Reading a nanobody interface on glycyl-tRNA ligase

A loop tyrosine, offering both an aromatic ring and a hydroxyl group, marks this site on bacterial glycyl-tRNA ligase, the enzyme that attaches glycine to its tRNA. The site also takes in a short strand and a helix of mixed hydrophobic and charged residues.

The target sequence, possibly a single domain: MHLNPVLAPYKVAILPLSKQLKEEAEELLLAFVKEFSTTYDETGSIGKRYRRQDSIGTPYCVTVDFDSKDNKTYTLRDRDTMEQVRMSKEEIIKFVKEKIRF

The starting binder, a nanobody: EVQLVESGGGVVQPGGSLRLSCAASGSISISNNMYWYRQAAGIERELIATIISTGIRVYVDSVKGRFTISRDNSENTMYLQMNSLRAEDTGLYYCAAGKGVYGVGAQYWGQGTLVTVSS

In silico complex, binder last:
Amino acid sequence: MHLNPVLAPYKVAILPLSKQLKEEAEELLLAFVKEFSTTYDETGSIGKRYRRQDSIGTPYCVTVDFDSKDNKTYTLRDRDTMEQVRMSKEEIIKFVKEKIRF
Amino acid sequence: EVQLVESGGGVVQPGGSLRLSCAASGSISISNNMYWYRQAAGIERELIATIISTGIRVYVDSVKGRFTISRDNSENTMYLQMNSLRAEDTGLYYCAAGKGVYGVGAQYWGQGTLVTVSS
Repeated sequence: MHLNPVLAPYKVAILPLSKQLKEEAEELLLAFVKEFSTTYDETGSIGKRYRRQDSIGTPYCVTVDFDSKDNKTYTLRDRDTMEQVRMSKEEIIKFVKEKIRF
Repeated sequence: EVQLVESGGGVVQPGGSLRLSCAASGSISISNNMYWYRQAAGIERELIATIISTGIRVYVDSVKGRFTISRDNSENTMYLQMNSLRAEDTGLYYCAAGKGVYGVGAQYWGQGTLVTVSS
């Protein structure tokens, strides 16, 4: 990335799809805050959360769903491409750290 | 000049309570992501609690239900209320602040305050 800017205040926002997923989402938050600035957004529909995070410049949203509870994978959404990829916690950490090094 | 200054450490009996303070100055706002770390002798410094800018608080299992992180924006000060203290809580307690500009969570550190839990 050619920009030499102040990066977004948050690199990742964690989006639990249900209040029943709060424990899973909190474990993810603990792991991520050690590596990069992370926020949490549990309010409104998923599309409204994406828009809210896009408006404050968050490049990645990580969604916690019921499959996450079963298989420990999460959906990473890229703000710029709008692509979504299911990744493990460790894969997400590696991916995001590589991207914010630009 | 940027500083984080911890206070409130001391010697306490098992089952007792302590309240740690972390006063921030300079360009650090306590409203940003803030962290408490603990370092026991002979081990690496470990994150034990965090409060993110939206006010959500998250704790590691070993302190959950016993420790409470809070902050007072008017004093630019973060706190850690520690109840039901155990011998294994003995260690040096650090506050830390992040900005997330380069993907590192805890970027500014205090010098630490010592907590000793012993009879």

Residues are numbered sequentially along each chain, not by an antibody scheme. Every structure and binding verdict here is computed from a model rather than measured.

At the start, the binder's second binding loop, CDR2, makes most of the contact. Its Ser53 hydrogen-bonds to that tyrosine, target Tyr10. Binder Ile52 and Ile56 meet the strand around target Tyr40, while Val58 lies against the helix. In CDR1, Tyr35 rests on target Val33, and in CDR3, Gly100 makes a backbone hydrogen bond to target Lys11. Each variant is built from and compared with the best design so far, called the reference.

The first variant is Tyr35Phe + Gly105Arg. Tyr35 rests on target Val33, and Gly105 grazes target Val33, Glu35 and Phe36. According to the prediction, it binds worse than the reference. No reliable pose emerges, so the contacts cannot say whether the missing hydroxyl or the added arginine matters.

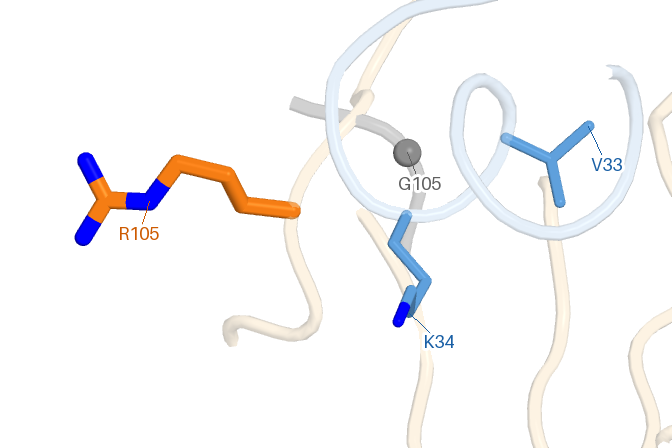
Gly105Arg beside target Val33 and Lys34, with the old residue gray, the new one orange and the target's residues blue. Throughout, dashed lines are the polar contacts of just the one model drawn; the description keeps to bonds found in a majority of the models.

In Thr54Gln + Tyr59Gln + Gly105Asp, the old residues lightly touch target Thr39, Leu30 and the end of the helix, respectively. Predicted binding goes down. The model cannot place this variant with confidence, leaving the cause open.

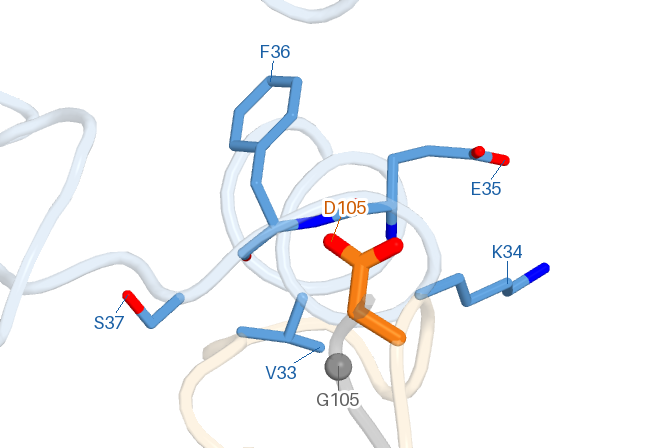
Gly105Asp, laid onto the reference pose, near target Val33 through Ser37.

Gly103Tyr + Gly105Leu enlarges two CDR3 glycines that skim the target around Glu35 and Phe36. This variant is no different from the reference in predicted binding and is not kept. Tyr103 lies against target Arg101 and hydrogen-bonds to the backbone of target Phe102, while Leu105 covers target Lys34 through Phe36. Binder Tyr35 loses its packing on target Val33, which may offset these gains.

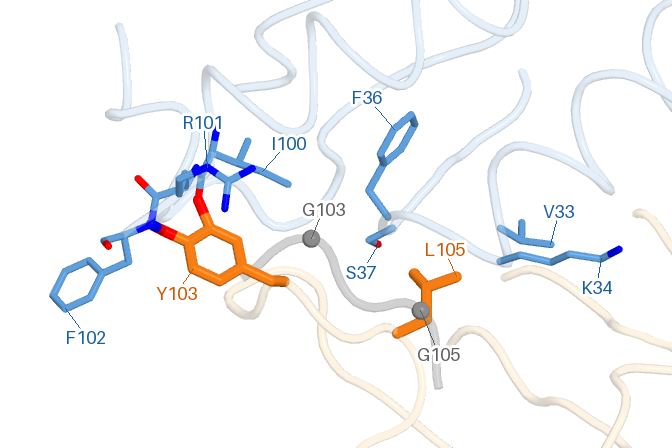
Gly103Tyr + Gly105Leu with target Lys34, Phe36, Arg101 and Phe102.

Next comes Gly100Asp + Val101Tyr + Tyr102Phe. Gly100 bonds through its backbone to target Lys11, and the other two brush target Leu7, Lys11 and Ile100. These substitutions yield a looser binder in the model, with no dependable pose. The loop may need glycine's flexibility at position 100, but that is conjecture.

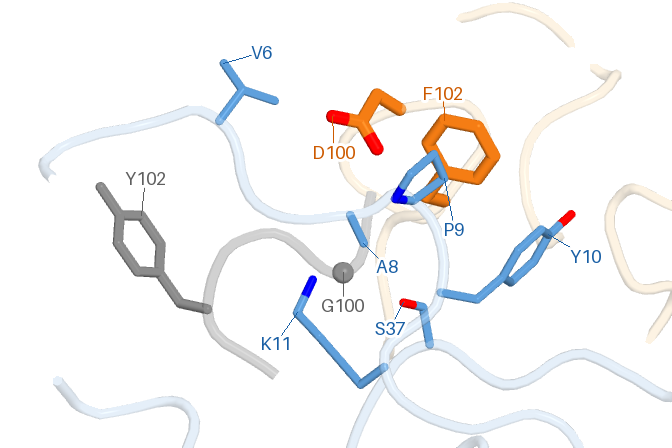
Gly100Asp + Tyr102Phe, laid onto the reference pose, near target Pro9, Tyr10 and Lys11.

Ser53Asn + Val58Ala changes the serine bonded to target Tyr10 and the valine lying on target Glu26 and Leu30. The prediction has it binding far better, and it becomes the reference. Asn53 keeps the Tyr10 contacts and adds a hydrogen bond to target Thr39, while Ala58 still touches Leu30. The amide plausibly bridges loop and strand, and the smaller alanine may let CDR2 settle against the helix, though neither effect is isolated.

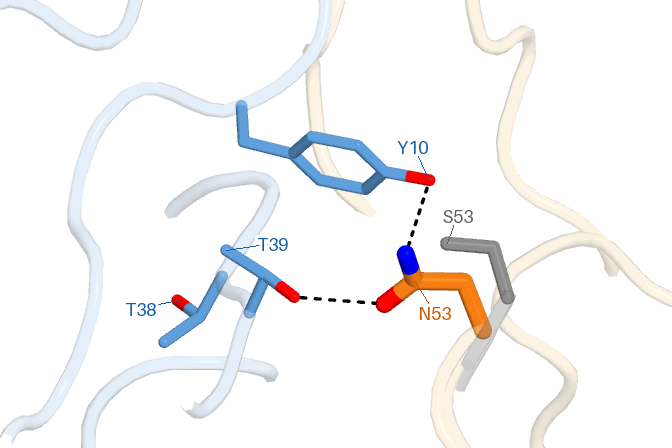
Ser53Asn with target Tyr10, Thr38 and Thr39.

Consider Ile52Leu + Asn53Arg + Ile56His + Gly98Ser. Both isoleucines touch target Tyr40, Asn53 bonds to target Tyr10 and Thr39, and Gly98 has no lasting contact. Computed binding falls. The pose shifts: Leu52 retains only target Leu29, Arg53 loses the hydrogen bonds, and binder Asn33 releases the backbone of target Thr38. Losing this hold on the strand probably outweighs a new bond from His56 to target Glu42.

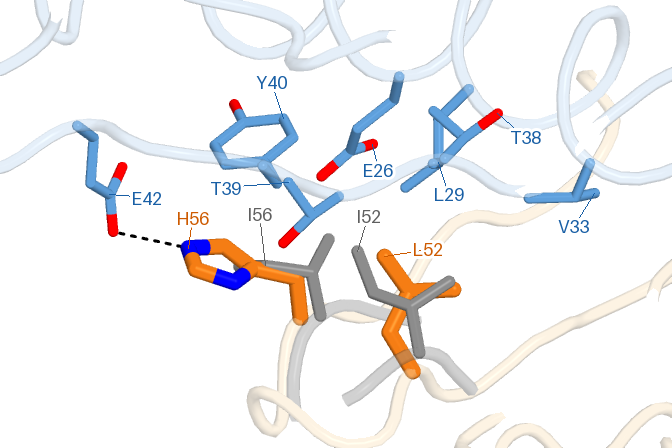
Ile52Leu + Ile56His with target Leu29, Thr39, Tyr40 and Glu42.

In Ile56His + Gly98Arg + Val104Gly, the isoleucine starts on target Tyr40, the glycine is free, and the valine grazes target Ser37. This variant is a stronger predicted binder and becomes the reference. His56 keeps Tyr40 and bonds to target Glu42, Arg98 reaches Ser37, and binder Tyr35 gains a bond to the backbone of target Val33. Histidine's polar ring seems suited to a spot with both aromatic and acidic neighbours, although the previous variant shows it is not sufficient.

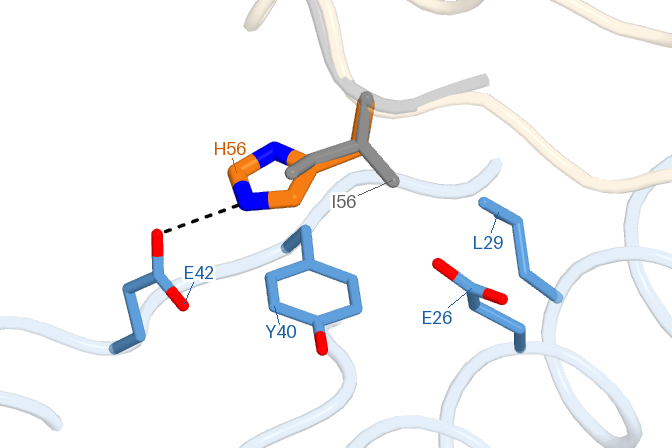
Ile56His with target Glu26, Leu29, Tyr40 and Glu42.

Arg98Val + Gly105Glu replaces the arginine on target Ser37 and the glycine skimming target Val33 through Glu35. The pair yields a looser modelled binder. Neither new residue holds a contact, and binder Val101 loses its packing on target Leu7. Valine may be too short to reach, and glutamate may be unwelcome near target Glu35.

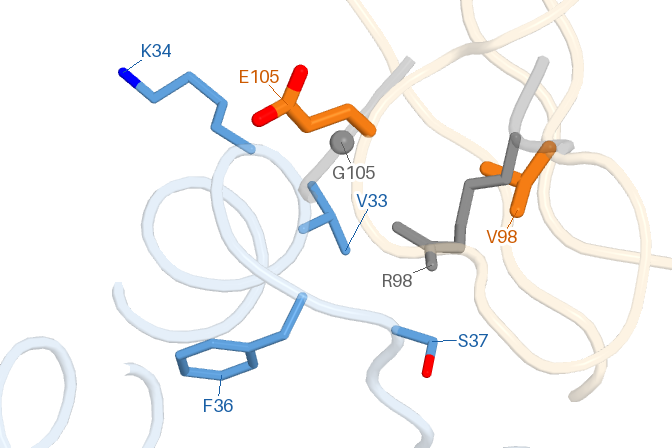
Arg98Val + Gly105Glu with target Val33, Lys34, Phe36 and Ser37.

Now take Thr50Ile + Ala58Trp + Arg98Phe. Thr50 touches target Val33, Ala58 nestles among target Glu26, Leu29 and Leu30, and Arg98 meets target Ser37. According to the prediction, the variant binds far worse. There is no trustworthy pose, but tryptophan crowding the helix is a reasonable suspicion.

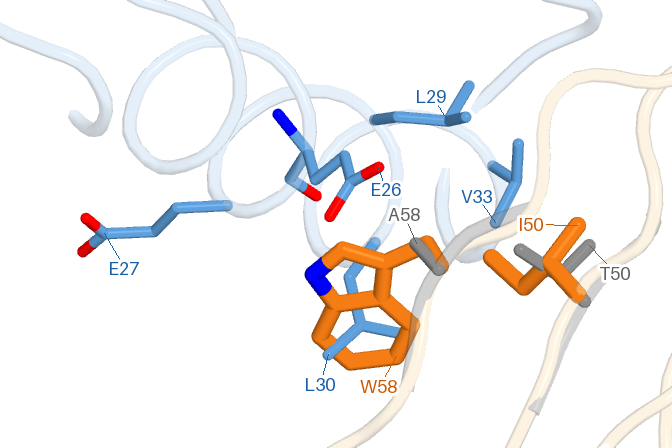
Thr50Ile + Ala58Trp, laid onto the reference pose, with target Glu26, Leu29, Leu30 and Val33.

Asn33Asp + Tyr35Phe + Thr50Asp alters an asparagine bonded to the backbone of target Thr38 and two residues resting on target Val33. Predicted binding drops sharply, and the pose is uncertain. Placing a carboxylate against valine while removing the tyrosine's hydroxyl could be costly.

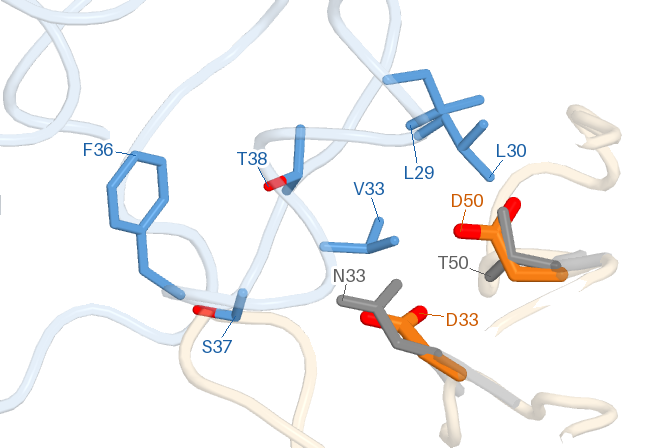
Asn33Asp + Thr50Asp, laid onto the reference pose, with target Leu30, Val33 and Thr38.

In Asn32Ile + Tyr59Phe, the asparagine has no stable partner and the tyrosine only brushes target Leu30. The variant matches the reference in computed binding and is set aside. Both new residues stay peripheral, which probably explains the tolerance, although binder Arg98 picks up target Phe36.

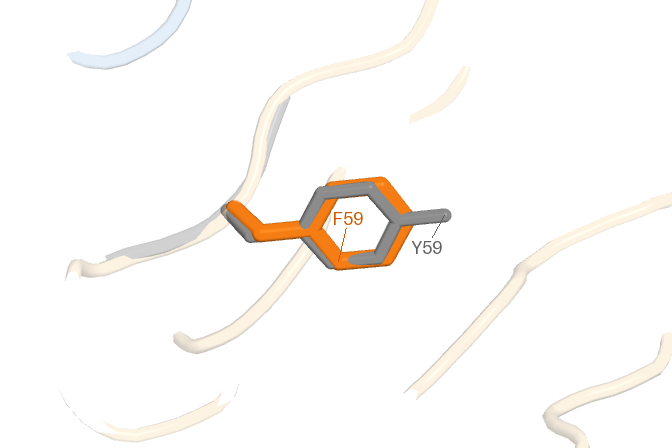
Tyr59Phe, with no target residue close enough to draw.

The next variant is Asn33Asp + Thr54Asn + Val101Ala + Gly103Thr. Asn33 bonds to the backbone of target Thr38, Val101 engages target Leu7 and Lys11, and the other two make only glancing contact. The set yields a tighter predicted binder and becomes the reference. Asp33 now packs against and hydrogen-bonds to target Tyr10, Asn54 bonds to the backbone of target Tyr40, Ala101 keeps Leu7, and Thr103 meets target Lys11 and Ile100. Binder His56 also gains a bond to target Glu26. These additions apparently outweigh contacts lost at target Leu29 and Val33. Since Asn33Asp also appears in a much weaker variant, its companions evidently matter.

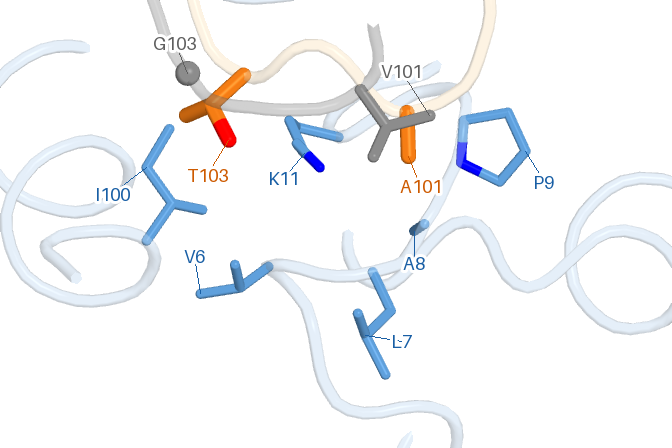
Val101Ala + Gly103Thr with target Leu7, Lys11 and Ile100.

Asp33Pro + Ala58Pro + Gly105Asn replaces the aspartate on target Tyr10, the alanine on target Glu26 and Leu30, and the glycine at the helix end. The model has it binding far worse. Pro58 still meets the helix, but Pro33 and Asn105 hold nothing, and CDR3 loses packing on target Leu7 and Lys11. Proline cannot reproduce aspartate's bond to the tyrosine, a likely part of the cost.

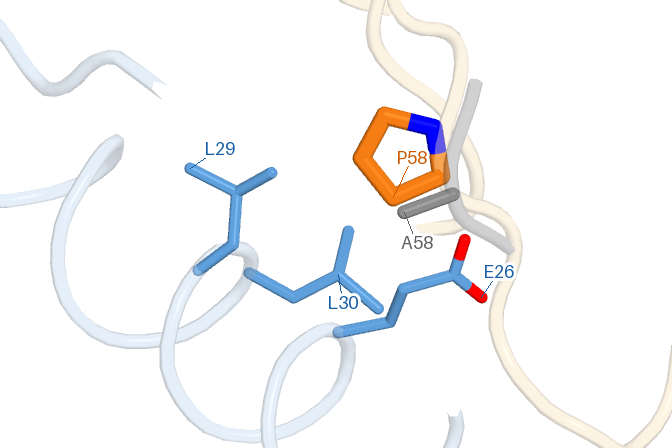
Ala58Pro with target Glu26, Leu29 and Leu30.

In Ala58Val + Arg98Gly + Thr103Tyr, the alanine starts on the helix, the arginine on target Pro9 and Ser37, and the threonine on target Lys11 and Ile100. Expected binding falls steeply. Gly98 has no steady contact, and Tyr103 trades threonine's partners for target Phe102, so a loosened CDR3 may be responsible. Val58 adds target Leu29, a reminder that an extra contact does not ensure a better design.

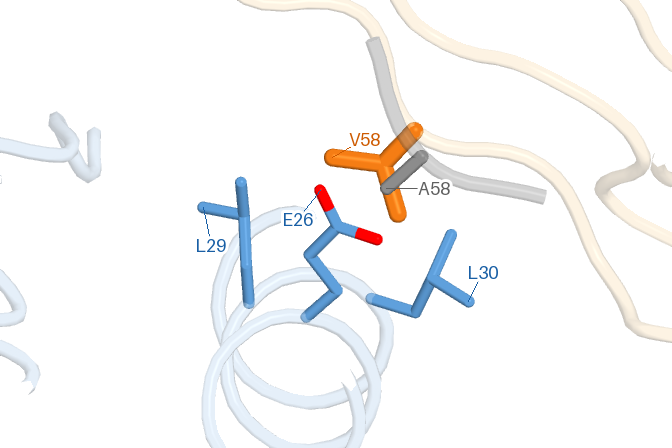
Ala58Val with target Glu26, Leu29 and Leu30.

Asn54Ser + Arg57Pro + Tyr102Arg + Gly105Leu changes the asparagine bonded to the backbone of target Tyr40, plus residues grazing target Glu26, Ser37 and the helix end. This variant is a far weaker predicted binder. Ser54 loses the bond, perhaps for lack of reach, and binder Leu47 loses target Leu30. Arg102 finds target Phe102, while Pro57 and Leu105 make little contact.

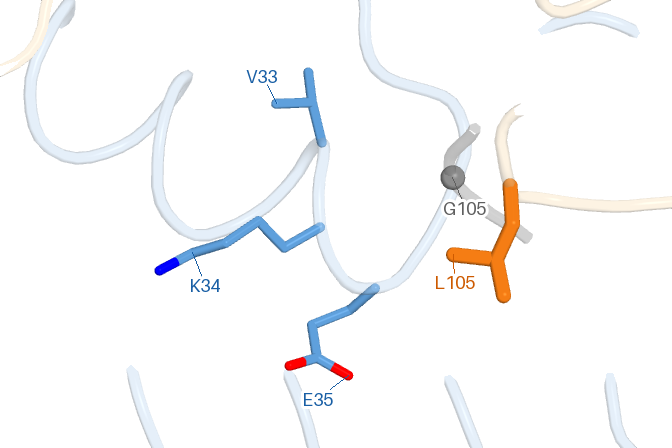
Gly105Leu with target Val33, Lys34 and Glu35.

Asn54Phe + Arg57Tyr again alters the partner of target Tyr40 and the arginine near target Glu26. The pair yields a far looser binder in the model. Phe54 finds no stable contact, Tyr57 stays marginal, and binder Asp33 lets go of target Tyr10. Phenylalanine's side chain cannot replace the amide's hydrogen bond, and that loss may unsettle its neighbours.

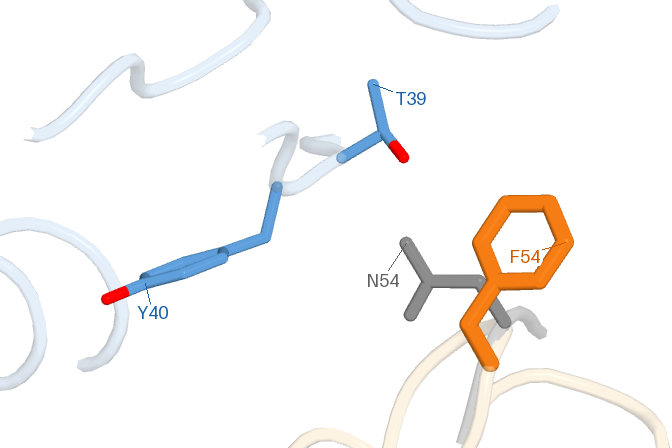
Asn54Phe with target Thr39 and Tyr40.

In His56Arg + Arg57Lys, the histidine bonds to target Glu26 and rests on target Tyr40, while the arginine skims Glu26. According to the prediction, the variant binds worse. Arg56 forms salt bridges with target Glu26 and Glu42, but also approaches the positive charge of target Lys22. That repulsion, with packing lost by binder Asp33 and Ile52, may outweigh the attraction.

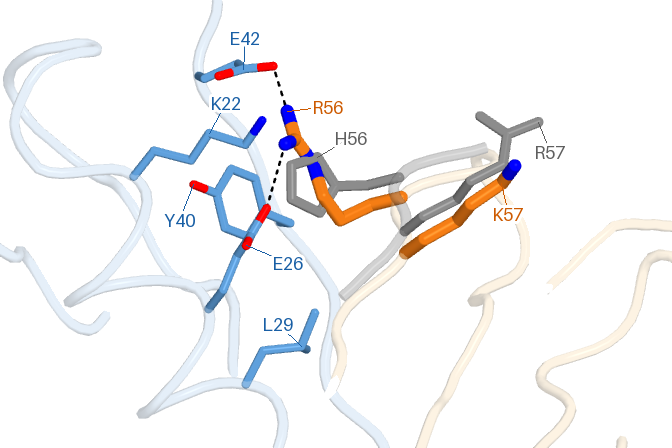
His56Arg + Arg57Lys with target Lys22, Glu26, Tyr40 and Glu42.

Arg57Ser + Tyr59Phe + Thr103Val changes two residues at the fringe of the helix and the threonine on target Lys11 and Ile100. Predicted binding stays about level, and the reference stands. Ser57 and Phe59 remain marginal, while Val103 moves to target Val6, seemingly an even exchange.

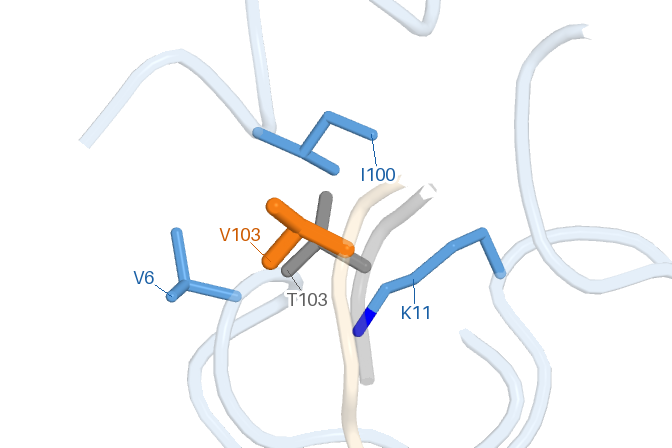
Thr103Val with target Val6, Lys11 and Ile100.

In Ile52Leu + Asn53Lys + Tyr102Gln, the isoleucine lies on target Thr39 and Tyr40, the asparagine by now only grazes target Tyr10, and the tyrosine brushes target Ser37. This variant is a stronger predicted binder and becomes the reference. Leu52 keeps the strand and adds target Leu29, while Lys53 and Gln102 touch little. In CDR3, Arg98 and Gly104 gain bonds to the backbones of target Val33 and Glu35, respectively. Better bridging of helix and strand may help, as may the resettled CDR3. The earlier Leu52 variant loses the strand, so leucine's fit appears to depend on context.

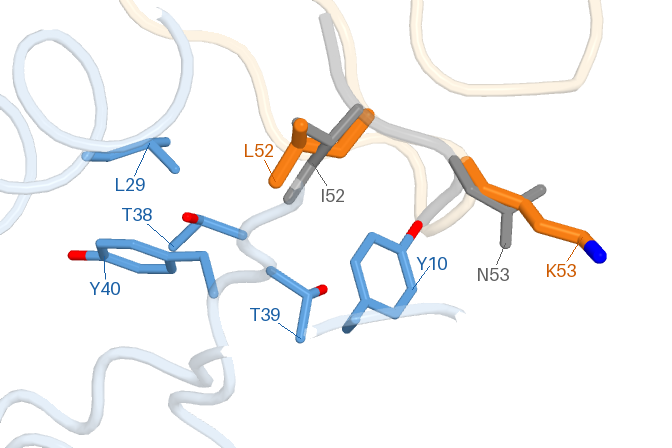
Ile52Leu + Asn53Lys with target Tyr10, Leu29, Thr39 and Tyr40.

This is the best design overall, with a confidently modelled interface and far better predicted binding than the start. It carries Asn33Asp + Ile52Leu + Ser53Lys + Thr54Asn + Ile56His + Val58Ala + Gly98Arg + Val101Ala + Tyr102Gln + Gly103Thr + Val104Gly.

Its sequence: EVQLVESGGGVVQPGGSLRLSCAASGSISISNDMYWYRQAAGIERELIATILKNGHRAYVDSVKGRFTISRDNSENTMYLQMNSLRAEDTGLYYCAARKGAQTGGAQYWGQGTLVTVSS

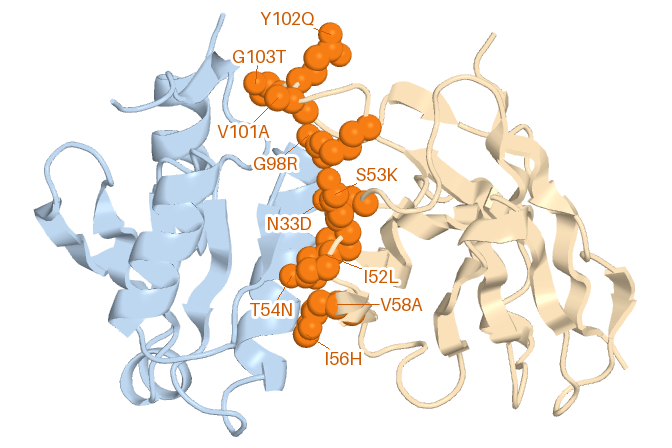
The whole complex, with the target pale blue, the binder pale orange and side chains that differ from the start as orange spheres.

Because substitutions always come in groups here, preferences at single positions are inferences. The predictions favor a CDR2 that spans the target's helix and strand. That means an aliphatic residue at 52 against target Leu29, Thr39 and Tyr40, asparagine at 54 for the backbone of Tyr40, histidine at 56 between that ring and target Glu26, and a small alanine at 58 against target Leu30. In CDR1, they favor aspartate at 33 for target Tyr10 and tyrosine at 35 over target Val33, with framework Leu47 covering target Leu30 and Lys34.

In CDR3, they favor a long arginine at 98 reaching target Phe36 and Ser37, compact residues at 101 and 103, and glycines at 104 and 105, whose backbones bond to those of target Glu35 and Lys34. Binder positions 32, 57 and 59 touch little and tolerate some change. The predictions argue against bulk or proline at 58, proline at 33, giving up Asn54 or Arg98, charge at 50 or 105, and a long cationic side chain at 56, where it comes close to target Lys22.